An arginine on a surface loop stands out at this site, offering both a charged side chain and an accessible backbone beside a patch of nonpolar helical residues. The target is the thioredoxin domain of chloroplastic Thioredoxin-like 1-2 from rice (Oryza sativa subsp. japonica).

Target sequence: PRRSRPVPRNLVAPVQMNLAFAKATKWWEKGLQPNMREVESAQDLVDSLTNAGDNLVIVDFFSPGCGGCRALHPKICQIAEQNPDVLFLQVNYEEHKSMCYSLHVHVLPFFRFYRGAQGRLCSFSCTNATIKKFRDALAKHKP

Starting design, an 81-residue helical minibinder: QELSEAGQRLYQLLLIILQAESLEEAKKAMAKFIRKKFKLSKEEYDELKAQLKKMNAKEFFEFIKEVLEEEKEEAEEEEEQ

Backbone model:
Amino acid sequence: PRRSRPVPRNLVAPVQMNLAFAKATKWWEKGLQPNMREVESAQDLVDSLTNAGDNLVIVDFFSPGCGGCRALHPKICQIAEQNPDVLFLQVNYEEHKSMCYSLHVHVLPFFRFYRGAQGRLCSFSCTNATIKKFRDALAKHKP
Amino acid sequence: QELSEAGQRLYQLLLIILQAESLEEAKKAMAKFIRKKFKLSKEEYDELKAQLKKMNAKEFFEFIKEVLEEEKEEAEEEEEQ
Repeated sequence: PRRSRPVPRNLVAPVQMNLAFAKATKWWEKGLQPNMREVESAQDLVDSLTNAGDNLVIVDFFSPGCGGCRALHPKICQIAEQNPDVLFLQVNYEEHKSMCYSLHVHVLPFFRFYRGAQGRLCSFSCTNATIKKFRDALAKHKP
Repeated sequence: QELSEAGQRLYQLLLIILQAESLEEAKKAMAKFIRKKFKLSKEEYDELKAQLKKMNAKEFFEFIKEVLEEEKEEAEEEEEQ
């Protein structure tokens, strides 16, 4: 058989490579506790608040490319493990830009605390270096 | 993409809940939402505000759920045309 030049090997389906890569790089899905989950929509977030009754709900705004968010994530998971009666909801900024803009999320990492659907208790940004802000807010609003 | 008129109302309702900083703020915003949707007179609006003020958190929560379901149904109907 003639071969003036090699035929490129194009044997891996792009979907399989992209899925495996996506699973390997989704740091925000690692270490999640039973009381943590990702929000799928503004409706989903509202439903979560209305179903929470008087429970504290913490909304964690992140993006996949946010280094500070990635660095903080393991600590948030530890705090969630220690507080199983608090609901931790993750919002991927890149997937919910309109909602995040309306909620005045201009810096990441960012957090909003709610008592169910009864209104926002507080909001702030923090990093690993300023995690005390988060712990103070938790102590103040946890019953 | 472009939302129907009902879809835009639903989204505004969701923001009312998410943006409020207290139960009373949420009630006031809800009253305004309802006034605009149904074009309430001043007297009807005042009565609505009085009714909402009497609700405790659980009662208001059930009211919100009811309004949300109505808006979702309307949005679905308009988008199916």

All structures and binding effects here are computed predictions, not experimental findings. Each mutant is made from, and compared with, the incumbent, meaning the best binder design so far.

## Mutant 1

Problem: Binder Lys72, in helix 4, rests against target Gln43. Does K72Y raise, lower or preserve predicted binding?

Solution: It lowers it sharply. No reliable bound arrangement emerges, so contacts cannot explain the loss. A bulky ring may fit poorly here.

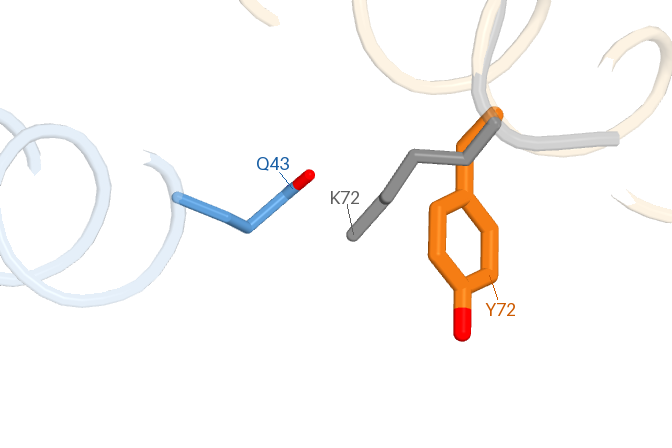
K72Y near target Gln43, with the old side chain gray, the new one orange and target residues blue. These views use one predicted model apiece and draw its polar contacts as dashes; the description keeps to bonds found in a majority of the models.

## Mutant 2

Problem: Binder Tyr11, in helix 1, hydrogen-bonds to target Ser98 and the Met99 backbone. Before Y11I goes on the order sheet, is it expected to hurt binding?

Solution: Yes, predicted binding suffers badly, and the binder cannot be placed with confidence. Isoleucine cannot make those bonds, but that need not be the cause.

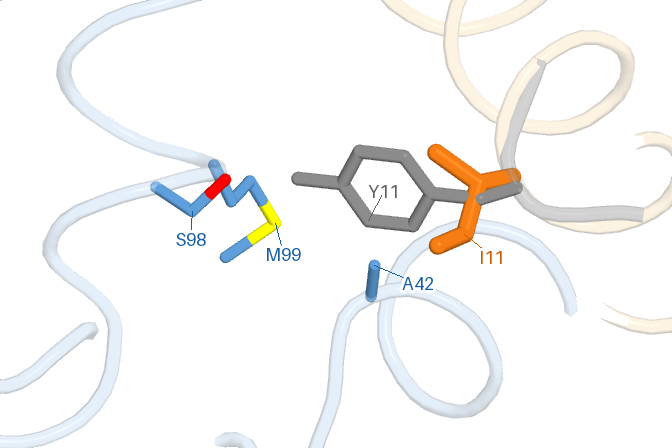
Y11I with target Ala42, Ser98 and Met99.

## Mutant 3

Problem: Binder Glu21, in the loop after helix 1, lies against target Arg120 and forms a salt bridge with it. Is binding lost with E21F?

Solution: Yes, predicted binding declines steeply, leaving no trustworthy complex. Removing the arginine's negative partner is a likely reason.

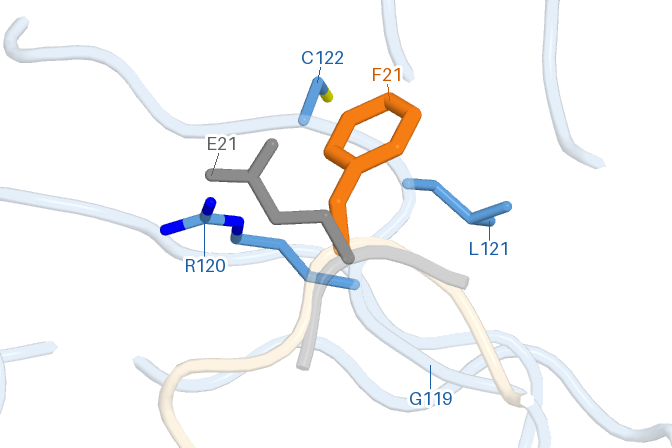
E21F with target Gly119, Arg120, Leu121 and Cys122.

## Mutant 4

Problem: Binder Phe61, in helix 4, sits against target Thr50 and Ala117. Does F61Q raise, lower or preserve predicted binding?

Solution: It raises it, and F61Q joins the incumbent. Gln61 nestles against target Gly53 and Ala117 and hydrogen-bonds to their backbones, although binder Tyr11 loses its bond to target Met99. An amide probably suits these exposed loop backbones better than a nonpolar ring.

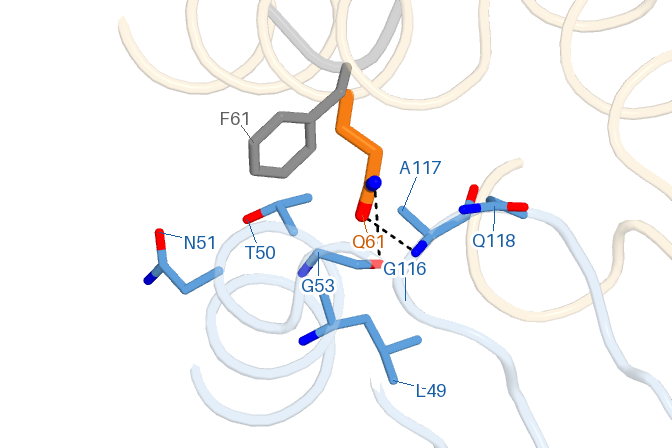
F61Q among target residues including Thr50, Gly53 and Ala117.

## Mutant 5

Problem: Binder Leu18, in helix 1, tucks against target Leu45, Val46, Met99 and Leu103, while its backbone bonds to Arg112 and Tyr114. Binder Leu23, in helix 2, touches target Gln118 and shares a backbone hydrogen bond with it. Would L18W with L23Y hurt binding?

Solution: Yes, predicted binding suffers greatly, with no dependable placement. Tryptophan may overfill the nonpolar patch, but either substitution could be responsible.

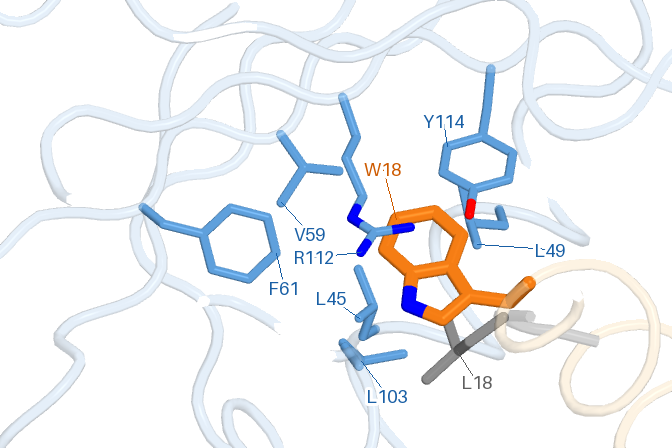
L18W among target residues including Leu45, Leu103, Arg112 and Tyr114.

## Mutant 6

Problem: In the incumbent, Lys72 touches target Gln43 and also forms a salt bridge with target Asp47. Is binding lost with K72T?

Solution: No, predicted binding improves, and K72T is kept. Thr72 only grazes Gln43, while binder Tyr11 regains its bond to the target's Met99 backbone. The local contacts do not explain the gain, though the salt bridge appears dispensable.

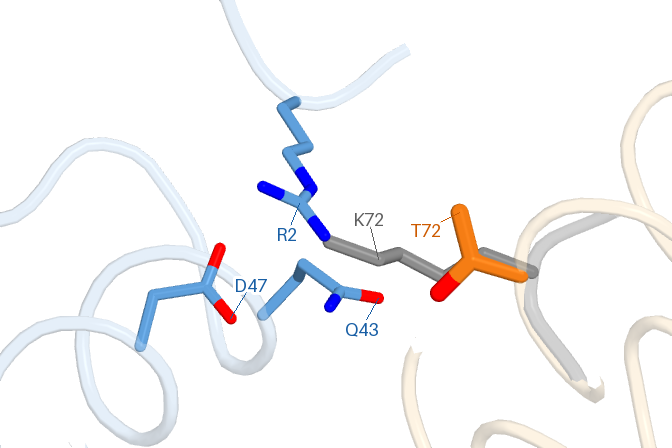
K72T with target Arg2, Gln43 and Asp47.

## Mutant 7

Problem: Binder Leu18 still occupies the patch around target Leu45 and Met99. Does L18F alone raise, lower or preserve predicted binding?

Solution: It lowers it drastically, and the bound structure becomes uncertain. Phenylalanine is also hydrophobic, so size and shape probably matter here: a rigid ring may not fit where leucine does.

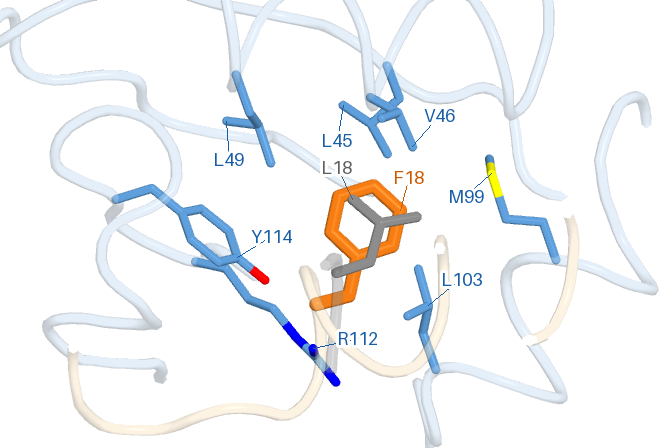
L18F among target residues including Leu45, Val46, Met99 and Leu103.

## Mutant 8

Problem: Binder Leu15, in helix 1, leans on target Ser102, and binder Glu21 pairs with target Arg120. Before ordering L15V with E21L, should we expect binding to suffer?

Solution: Yes, predicted binding suffers severely, and no convincing complex forms. Leucine cannot keep the salt bridge, and valine is less suited to helices. Either could contribute.

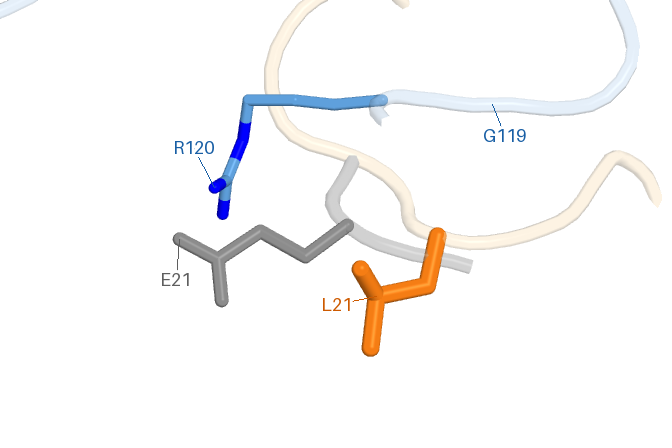
E21L with target Gly119 and Arg120.

## Mutant 9

Problem: Binder loop residue Ser22 only brushes target Gln118 and Gly119. Is binding lost with S22Y?

Solution: Yes, predicted binding falls a long way, with no reliable structure to inspect. Nearby binder residues bond backbone to backbone with the target loop, so there may be little room for a ring.

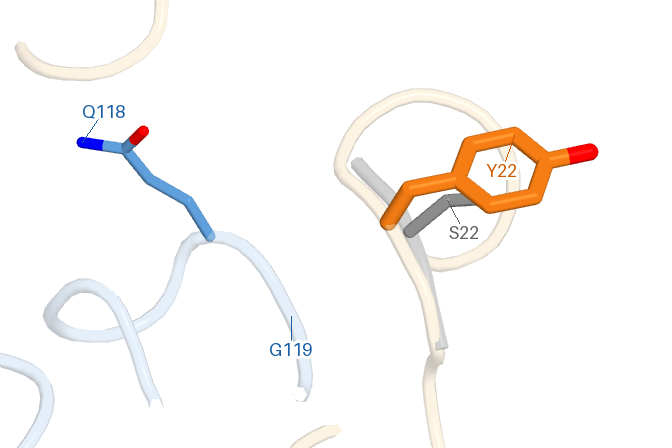
S22Y with target Gln118 and Gly119.

## Mutant 10

Problem: Binder Leu14, in helix 1, covers target Ala42, Gln43 and Val46. Does L14Y raise, lower or preserve predicted binding?

Solution: It lowers it. Tyr14 meets the same residues, but binder Tyr11 now touches target Ala42 and loses its bond to Met99. The larger side chain may displace this neighbor one helical turn away.

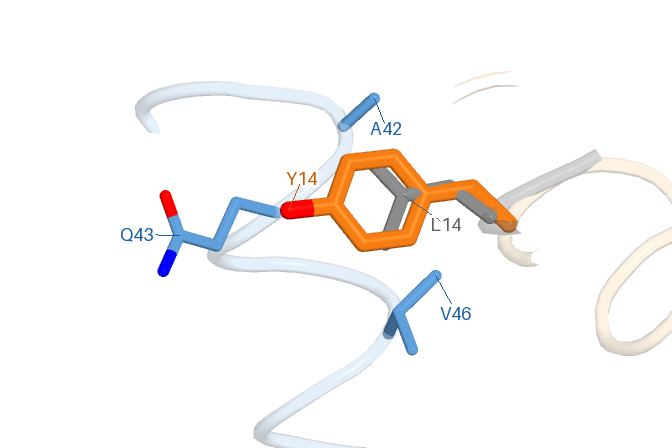
L14Y with target Ala42, Gln43 and Val46.

## Mutant 11

Problem: Binder Glu21 pairs with target Arg120, while binder Leu68, in helix 4, skims target Val46 and Thr50. Would E21I with L68S hurt binding?

Solution: Yes, predicted binding suffers heavily, and the binder's position is unresolved. The lost salt bridge is again a suspect, though serine could also weaken the binder's own packing.

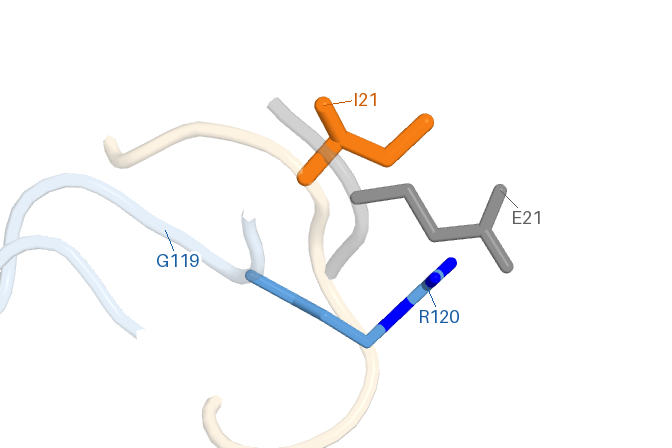
E21I with target Gly119 and Arg120.

## Mutant 12

Problem: Binder Tyr11 hydrogen-bonds to target Ser98 and the Met99 backbone. Is binding lost with Y11T?

Solution: No, predicted binding is roughly preserved, and the incumbent stays. Thr11 makes no lasting target contact, suggesting that tyrosine's bonds are optional. Why isoleucine fares so much worse remains unexplained.

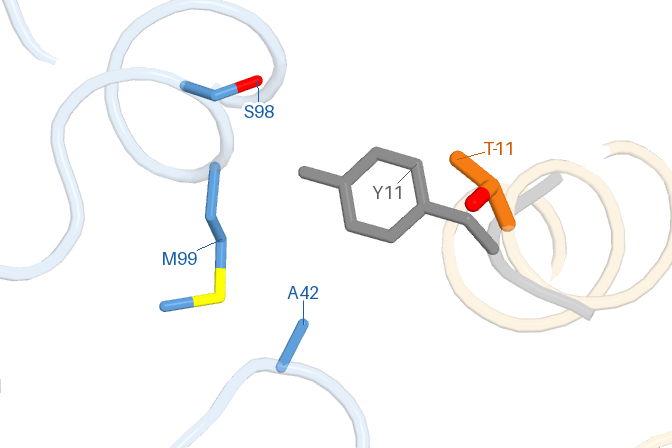
Y11T with target Ala42, Ser98 and Met99.

## Mutant 13

Problem: Binder Leu23 bonds backbone to backbone with target Gln118. Does L23T raise, lower or preserve predicted binding?

Solution: It roughly preserves it, and L23T is not adopted. Thr23 keeps that bond and adds one from its side chain to the Gln118 backbone. The new bond may merely repay the cost of taking a hydroxyl out of water.

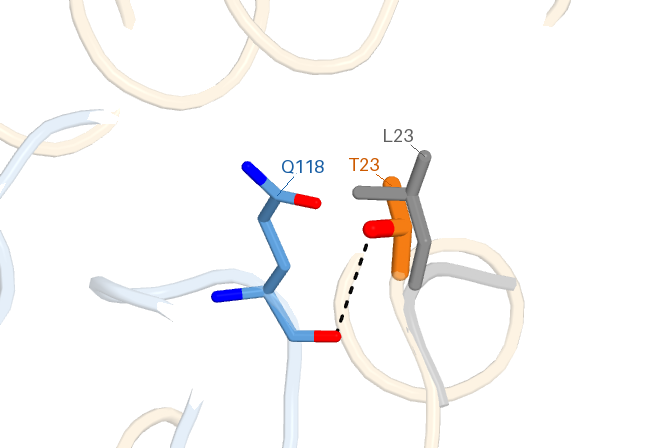
L23T with target Gln118.

## Mutant 14

Problem: Binder Tyr11 bonds to target Ser98 and Met99, and binder Leu18 fills the nonpolar patch. Before Y11H with L18E is ordered, is the pair expected to hurt binding?

Solution: Yes, predicted binding drops sharply, with no credible bound arrangement. Burying glutamate's charge among nonpolar residues is a plausible cause, although histidine's share is unknown.

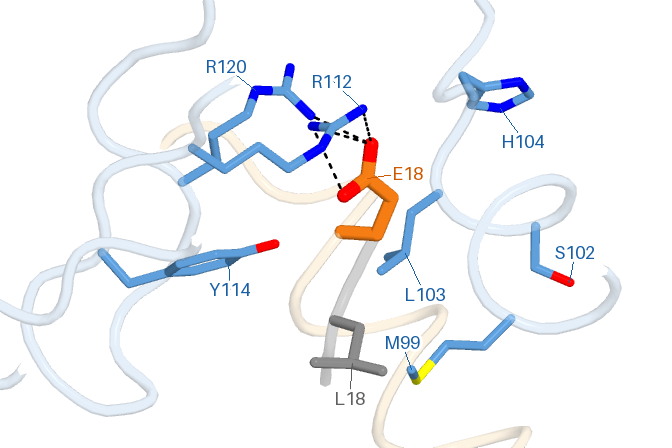
L18E among target residues including Met99, Leu103, Arg112 and Tyr114.

## Mutant 15

Problem: Binder Leu18 sits in the same patch, and binder Lys65, in helix 4, lies against target Thr50. Is binding lost with L18S plus K65R?

Solution: Yes, predicted binding declines greatly, and the complex is uncertain. Small, polar serine probably leaves the patch unfilled, but its effect cannot be separated from arginine's.

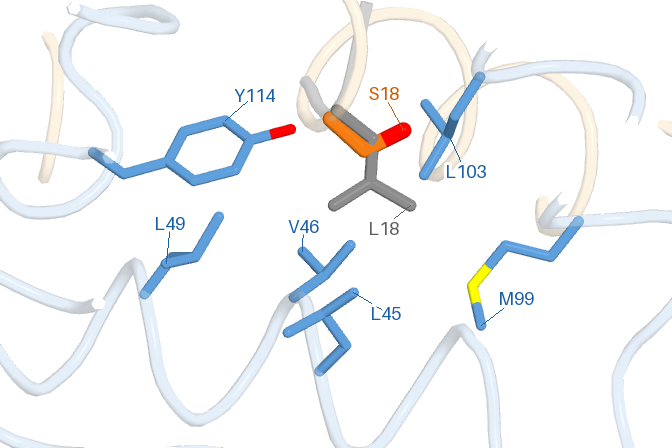
L18S laid onto the earlier design's pose, near target Leu45, Val46, Met99 and Leu103.

## Mutant 16

Problem: Binder Leu23 holds target Gln118 through its backbone, while binder Ile34, also in helix 2, has no persistent target contact. Would L23A with I34V hurt binding?

Solution: No, the pair is predicted to help, and both are kept. Ala23 retains the backbone bond and settles against Gln118, Val34 makes no steady contact, and binder Gln61 stops pressing on target Ala117. A closer approach or altered internal packing might explain the gain, but neither substitution can be credited alone.

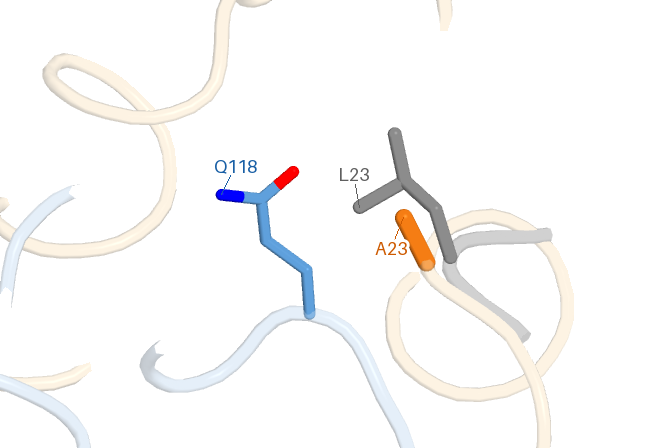
L23A with target Gln118.

## What the target wants

The best design carries L23A, I34V, F61Q and K72T. Its interface is modelled with confidence, and its predicted binding is far better than the starting design's.

Final sequence: QELSEAGQRLYQLLLIILQAESAEEAKKAMAKFVRKKFKLSKEEYDELKAQLKKMNAKEFQEFIKEVLEEETEEAEEEEEQ

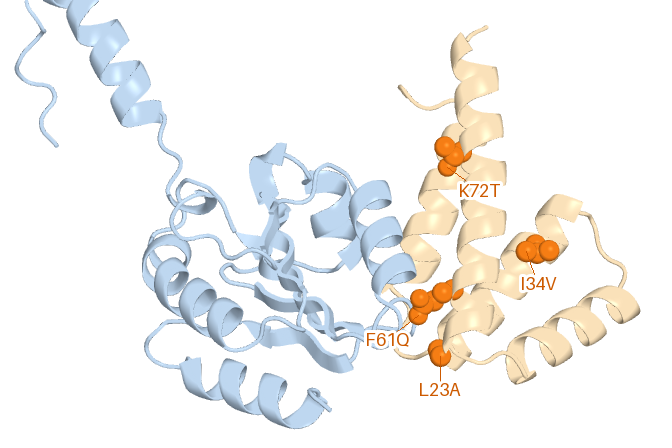
The final complex, with the target pale blue, the binder pale orange and side chains that differ from the start as orange spheres.

The predictions favor aliphatic side chains along binder helix 1: Leu14 and Ile17 over target Val46, and especially Leu18 in the patch formed by target Leu45, Val46, Met99 and Leu103. They also favor an acidic binder Glu21 facing target Arg120, flanked by backbone bonds from binder Ala20 to Arg120 and binder Ala23 to target Gln118.

On binder helix 4, they prefer glutamine at 61, reaching the target's Gly53 backbone, and threonine at 72, which hydrogen-bonds to target Gln43 in the final model. Binder position 23 accepts small side chains, and position 11 tolerates threonine but not isoleucine.

The predictions argue against aromatic rings at binder positions 14, 18, 22 and 72, and against nonpolar replacements for Glu21. Polar residues at 18 also look unfavorable, though that evidence comes only from paired substitutions.